# A nanobody against a charged patch of a DUF4143 protein

A surface crowded with carboxylates and arginines is an awkward thing to bind. These groups are comfortable in water, and a binder that covers them must supply new partners while keeping like charges apart. That is the problem posed by this site on a DUF4143 domain-containing protein from Bacteroidales.

Target sequence: MLLENLVAIQLFRIYGHDFDNGRVFFYHDGYEVDFYIPDDELAIQVSCSLRDEETRKRETEALQKLPHRLSCRRRLILTYDEEETISDKHGTIEVLPVWKWLLEVTQ

Starting nanobody: QVQLVESGGGLVQAGGSLRLSCAASGIDVKRYIMAWYRQDPGKQRALVARITPLGLIDYDDSVKGRFTISRDNAKNTVHLQMNSLKPEDTAVYYCNAKNGARGLDYWGQGTQVTVSS

In silico complex, binder last:
């Protein structure tokens, strides 16, 4: 929840002047994806940790379902400190610490 | 009041390089999908390269490894570095700025690139 708010704030710093024009979405249709950004074809899940197996399954499966509905060039799970690459039939899901992603997007 | 002005086109021999520049005014390039398109006579414009606000870059397969799109937020410009040019790269190149969510789409007037054998 707090980590999700940090990610939301950064996204709104980039897209905030056009907030009501649908540049950042919360996806909720049978499963949840915390952020989808159409301009970047980017899907983001935010979870403090994936160590809990139920959490890992839910977050990963949502990102595996989303490409059937929306174009995805990059699928991320942003965490406190975990880093991993998960391969599937749609390509890869990147698990990154939020701080590492923040360095990417603020440059 | 948005204006995109391309420069850097010209005539070059095969194997050579050109650097195209797109100077923007009336928008911040960091907030738009910035792209280069090409147009061949009698054809529709085709995407060559694009860079999104969050830095996702996409290239047409025919230019991967030879062309590089970049953005200079301080100068409010976008560049296309074109290396290892081939006669097939001959076209008019256009700078494009797009906010897909709002349907806003801005174009420059184009710059000619001609690659001779």
């Amino acid at each position: 929840m707090l980590l999700e708010n940090l990610v939301a704030i950064q996204l709104f710093r980039i897209y905030g002047h056009d907030f009501d024009n649908g540049r950042v979405f919360f996806y909720h249709d049978g499963y949840e994806v915390d952020f989808y950004i159409p301009d970047d074809e980017l899907a983001i899940q935010v979870s403090c940790s994936l160590r809990d197996e139920e959490t890992r399954k839910r977050e990963t499966e949502a990102l595996q379902k989303l490409p059937h509905r929306l174009s995805c060039r990059r699928r991320l799970i942003l965490t406190y400190d975990e880093e991993e690459t998960i391969s599937d039939k749609h390509g890869t899901i990147e698990v990154l610490p939020v701080w590492k992603w923040l360095l990417e997007v603020t440059q | 009041q948005v204006q995109l002005v391309e420069s850097g086109g010209g005539l070059v021999q095969a194997g050579g390089s050109l650097r195209l520049s797109c100077a923007a005014s009336g928008i911040d390039v960091k907030r738009y999908i910035m792209a280069w398109y090409r147009q061949d006579p009698g054809k529709q414009r085709a995407l060559v390269a694009r860079i999104t606000p969050l830095g996702l870059i996409d290239y047409d397969d025919s230019v991967k490894g030879r062309f590089t799109i970049s953005r200079d937020n301080a100068k409010n410009t976008v560049h296309l570095q074109m290396n290892s040019l081939k006669p097939e790269d001959t076209a008019v190149y256009y700078c494009n700025a797009k906010n897909g969510a709002r349907g806003l789409d801005y174009w420059g007037q184009g710059t000619q690139v001609t690659v001779s054998s």

Numbering is sequential along each chain and follows no antibody scheme. All structures and binding changes here are a model's predictions, not experimental observations.

At the outset, the binder's CDR2 lies across target D40, between a hydrophobic patch (I14, Y15, V105) and R73. CDR1 meets the target near I14 and R23, and CDR3 reaches D18. At each step a script alters the parent, meaning the best design so far, and the variant is compared with it.

## CDR2 and its neighbouring loops

The first step, L56Y in CDR2, ranks better. Leucine rests against target D40 and R73; tyrosine keeps both contacts, extends to R74 and hydrogen-bonds with it. Binder P53 and G100 also pick up target D39. A long, flat side chain with a polar tip seems to suit this arginine-lined edge, and Y56 is carried forward.

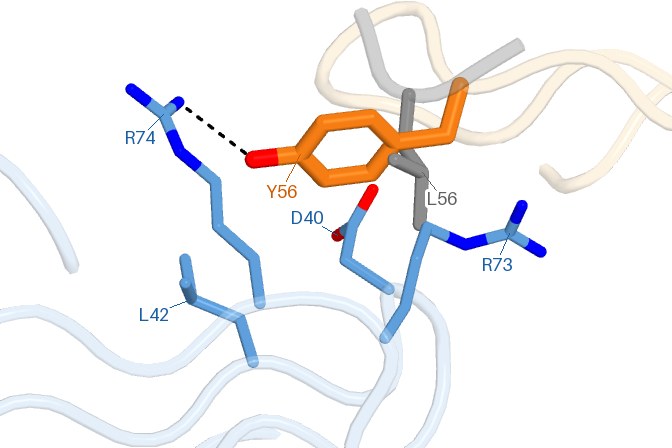
L56Y beside target D40, R73 and R74, with the old side chain gray, the new one orange and the target's residues blue. Each close-up shows one of several predicted models, with close polar atoms joined by dashes; some don't hold up in repeat predictions, and the text doesn't count them.

R31T together with Y56Q ranks far worse. In the parent, binder R31 hydrogen-bonds to the backbone of target I14 and, through its own backbone, to R23, while Y56 holds R74. The model cannot place the variant reliably, and either replacement could be responsible.

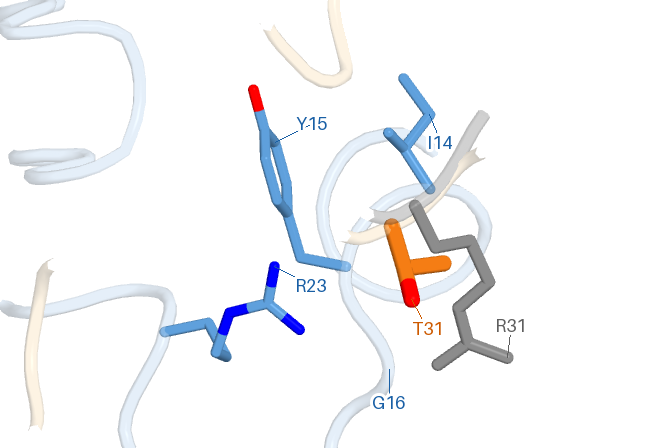
R31T near target I14, Y15, G16 and R23.

With T52W and D58S, predicted binding is far weaker. No dependable complex emerges. Tryptophan may be too bulky where threonine hydrogen-bonds to target D40, and serine cannot reproduce the salt bridge to target R73, but this step does not separate the two effects.

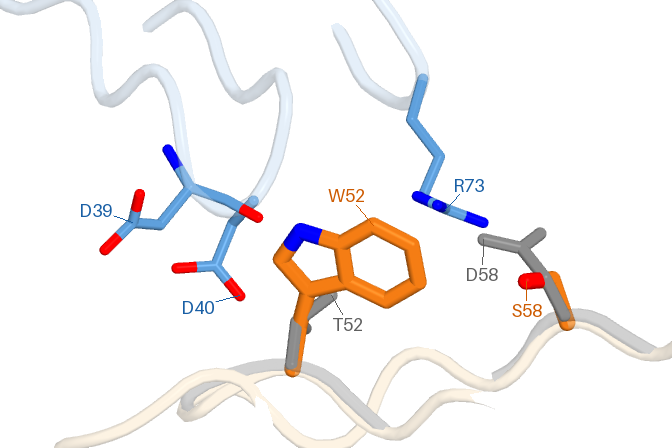
T52W and D58S laid onto the parent's pose, with target D39, D40 and R73.

N99S in CDR3 leaves the ranking about level. Asparagine leans on target R23, whereas serine hydrogen-bonds to it, and binder R102 gains contact with target N21 and G22. The new contacts bring no clear advantage, so the parent stays.

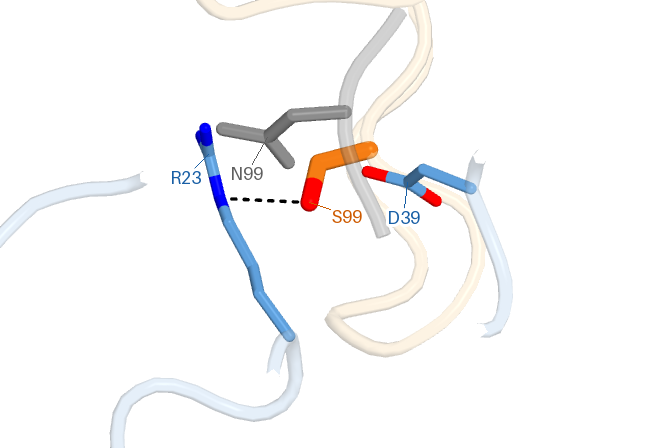
N99S with target R23 and D39.

P53N ranks far below the parent. Proline sits against target Y15 and D39, and with asparagine the model finds no convincing way to dock. The ring probably provides both a compact nonpolar surface and a restraint on the CDR2 backbone.

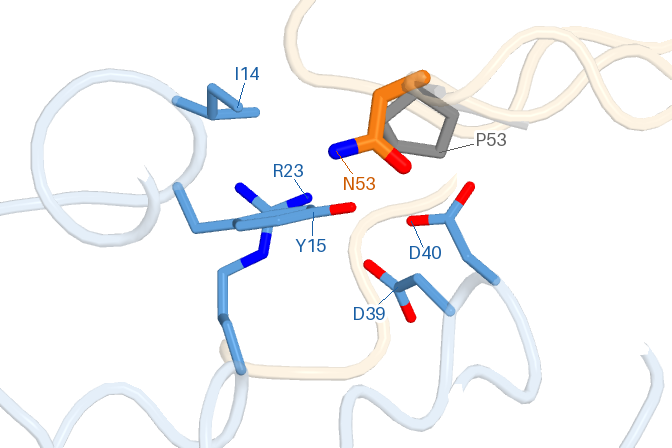
P53N laid onto the parent's pose, near target Y15, D39 and D40.

The pair T52S and I57A is predicted to bind more weakly. Serine preserves threonine's hydrogen bond and packing with target D40, and alanine gives up only a glancing touch on target R73. The contacts hardly explain the decline; either trimmed side chain might support the loop less well.

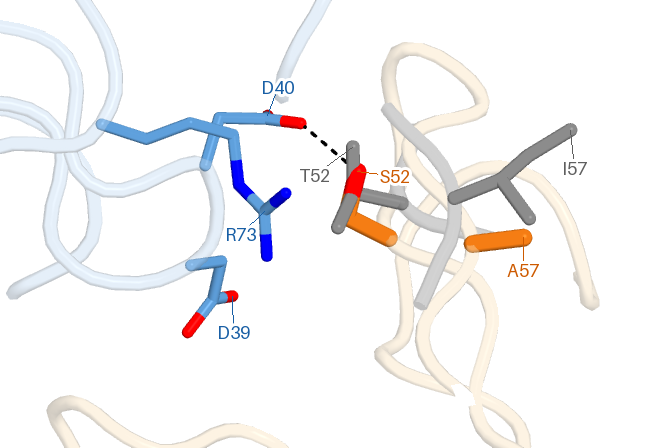
T52S and I57A with target D39, D40 and R73.

L54F ranks far worse, and its placement becomes uncertain. Leucine fits against target I14, D40 and V105 while its backbone hydrogen-bonds to D40. Phenylalanine is also hydrophobic, so the likely difficulty is fitting a larger, rigid ring into that space.

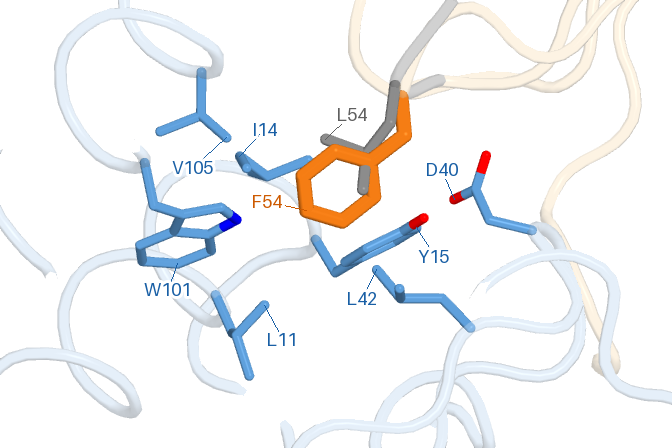
L54F among target I14, Y15, D40 and V105.

## The acidic stretch and its borders

Combining N99S with G100K gives a design predicted to bind more tightly. Lysine keeps glycine's backbone hydrogen bond to target D39 and adds a salt bridge to E41. Position 99 trades contact with target R23 for a hydrogen bond to D39, and binder A101 settles against P38 and bonds to D39 through its backbone. Since N99S alone made little difference, lysine's fit to this acidic stretch is the likelier cause, though it may need the serine. Both replacements enter the parent.

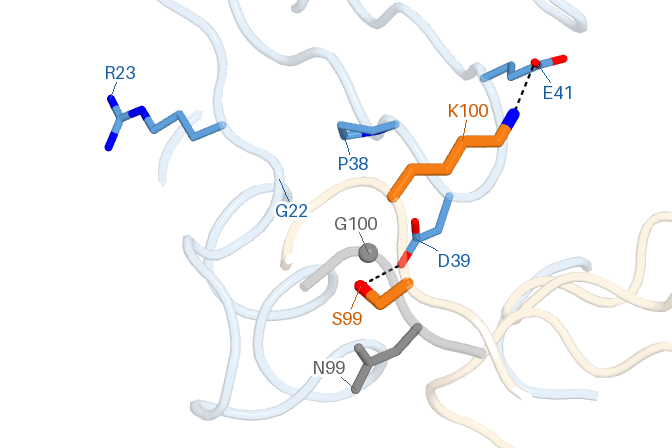
N99S and G100K with target R23, P38, D39 and E41.

L54R ranks far worse. Leucine's contacts with target I14, D40 and V105 give way to no trustworthy arrangement at all. Although D40 is acidic, the rest of this niche is largely nonpolar, and arginine, like phenylalanine, is probably too large for it.

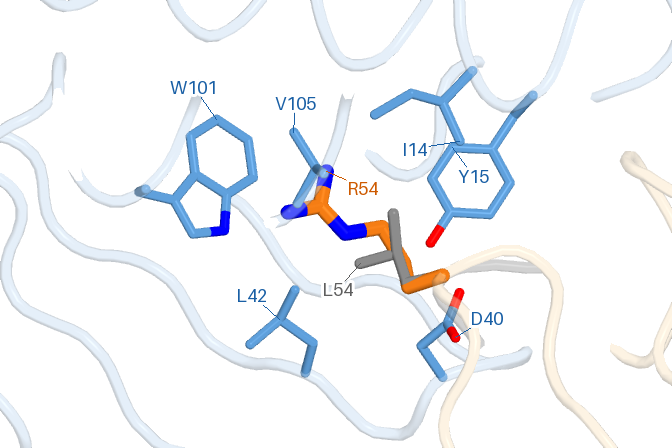
L54R laid onto the parent's pose, near target I14, D40 and V105.

The reversal Y56L is predicted to bind far more weakly. Leucine cannot supply tyrosine's hydrogen bond to target R74, and the model no longer settles on a pose. The starting design did dock with leucine here, so that bond alone does not explain the size of the fall.

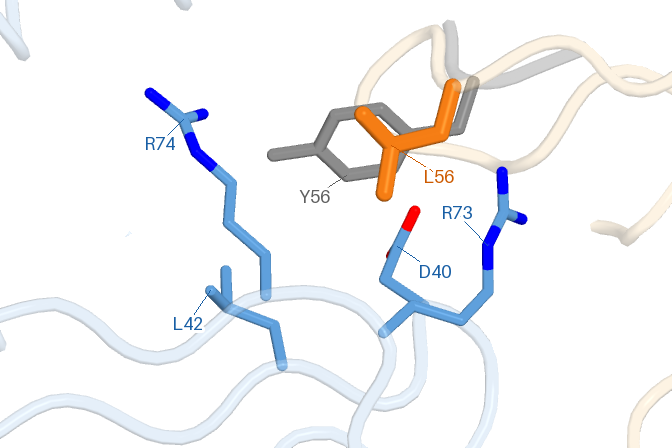
Y56L with target D40, R73 and R74.

R102Y in CDR3 ranks worse. Arginine lies against target D18; tyrosine hydrogen-bonds to it and touches N21 and R23, while binder A101 loses target P38. A neutral ring may suit this acidic loop less well than a positive charge, despite touching more of it.

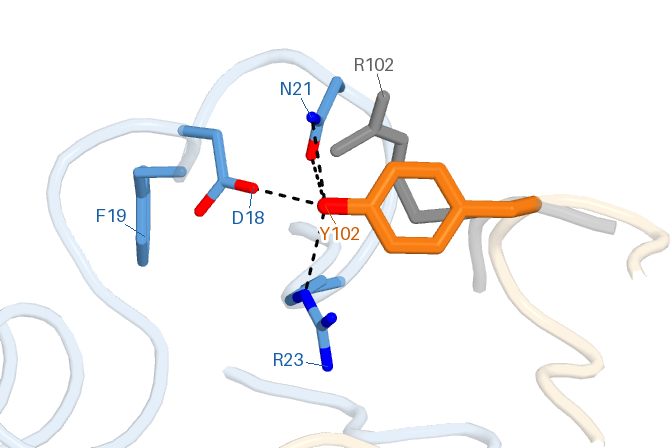
R102Y with target D18, N21 and R23.

Y32R in CDR1 ranks far worse. The tyrosine has no consistent contact with the target, and arginine only grazes R23. Binder K100 gains a salt bridge to target D18, but both S99 and K100 lose their hydrogen bonds to D39. The tyrosine may help hold CDR3 in position from within the nanobody.

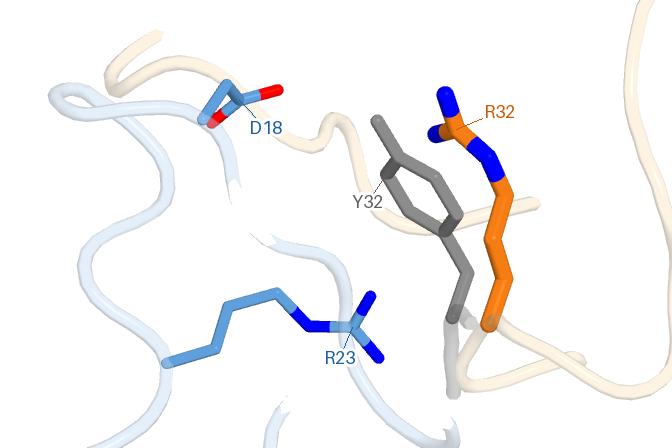
Y32R near target D18 and R23.

For Y56V, predicted binding is again far weaker. Valine scarcely reaches target D40 and R73 and loses R74 altogether, while binder P53 comes away from D40. Taken with leucine, this suggests that position 56 needs tyrosine's reach and polar tip.

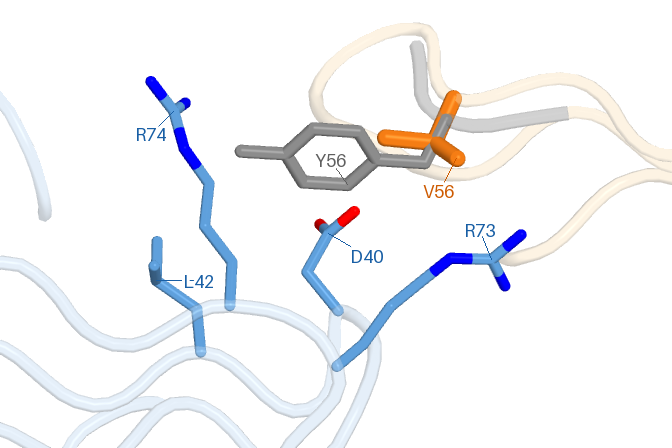
Y56V with target D40, R73 and R74.

## CDR1 and the network around target D39

D28I in CDR1 ranks better and becomes the parent. Neither aspartate nor isoleucine makes a lasting contact with the target, so the contacts offer no explanation. Removing a negative charge near an acidic site could help, as could a change in loop shape, but both are conjecture.

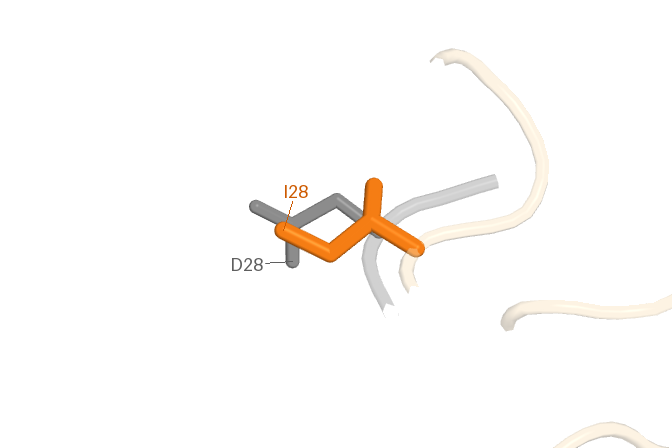
D28I, with no target residue close enough to be drawn.

Repeated on this parent, R102Y once more ranks worse. Here arginine forms a salt bridge with target D18 and a hydrogen bond to the backbone of Y15. Tyrosine exchanges these for a hydrogen bond to D20 and packing on D20 and R23, and binder A101 again loses target P38. Both comparisons favor arginine.

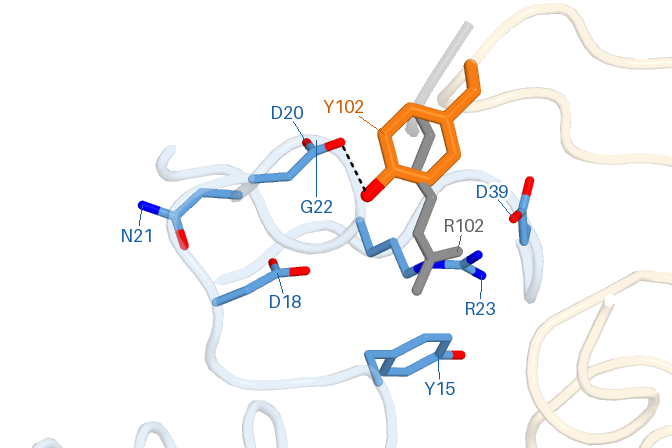
R102Y with target Y15, D18, D20 and R23.

P53S is predicted to bind far more weakly. Proline touches target Y15, D39 and D40; serine packs only on Y15, though it adds a backbone hydrogen bond to D40. Binder K100 and R102 also lose packing on target P38 and D18, respectively. As with asparagine, a polar group seems a poor substitute for the ring.

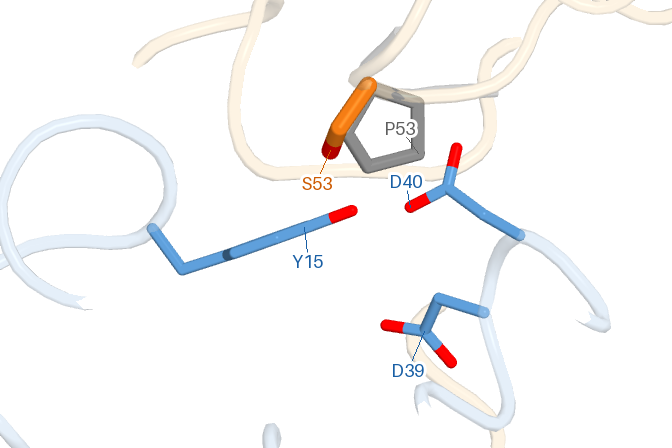
P53S with target Y15, D39 and D40.

A101E ranks far worse. Glutamate keeps alanine's contact with target P38 and reaches F25, but the backbone hydrogen bond to D39 disappears. A bulkier, negative side chain beside that aspartate plausibly disturbs the close approach of CDR3.

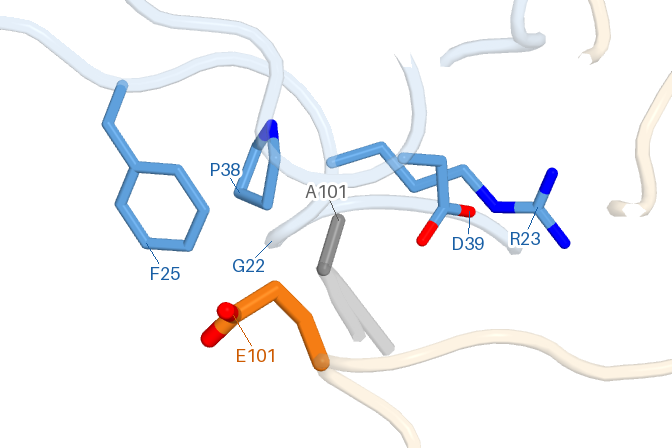
A101E with target F25, P38 and D39.

D58N also falls far below the parent. The amide is nearly the same size as the carboxylate and still hydrogen-bonds to target R73, but the salt bridge is gone, and binder R102 loses its packing on target D18. This points to the charge itself, perhaps especially because binder R50 puts another positive group near R73.

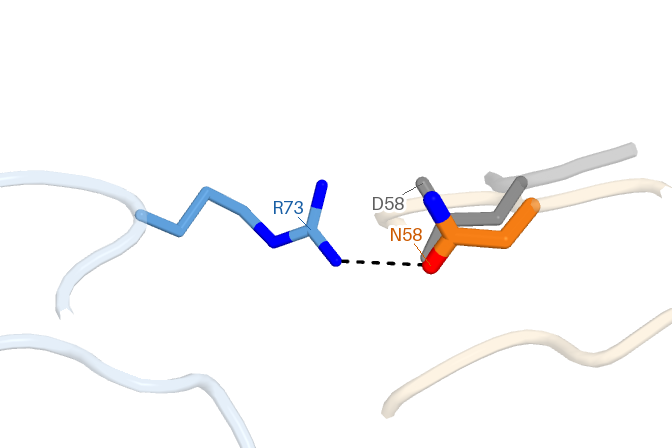
D58N with target R73.

## What the target asks of a binder

The best design carries D28I, L56Y, N99S and G100K. It ranks far better than the start, although the model is only moderately confident of its interface.

Best design: QVQLVESGGGLVQAGGSLRLSCAASGIIVKRYIMAWYRQDPGKQRALVARITPLGYIDYDDSVKGRFTISRDNAKNTVHLQMNSLKPEDTAVYYCNAKSKARGLDYWGQGTQVTVSS

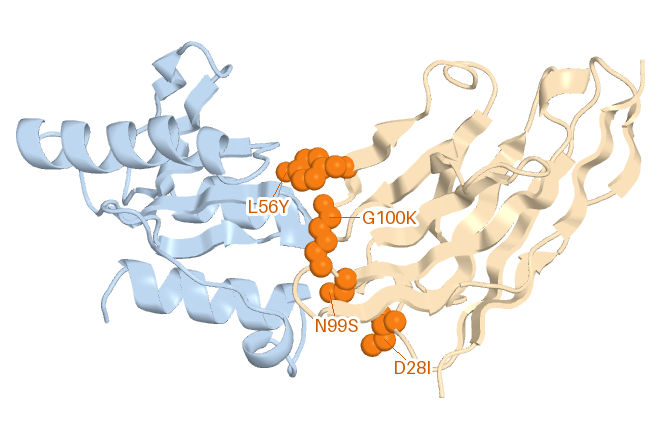
The whole complex, with the target pale blue, the binder pale orange and side chains that differ from the start as orange spheres.

The predictions favor a closely fitted CDR2 over target D40. In the binder, that means T52 as a hydrogen-bond partner, proline at 53 against target Y15, and leucine at 54 against target V105. At the target's basic edge, they favor tyrosine at binder position 56 to reach R74 and a negative charge at 58 to pair with R73.

CDR3 does best with the opposite charge: K100 for target E41 and R102 for target D18, with the small S99 and A101 joining the K100 backbone in hydrogen bonds to target D39. In CDR1, Y32 and I28 are preferred even without steady target contacts.

The changes to avoid, by these predictions, are polar replacements for binder P53, large side chains at 54, aliphatic ones at 56, a neutral residue at 58 or 102, arginine at 32 and glutamate at 101. A new hydrogen bond here is a poor trade for an existing salt bridge or a snug fit.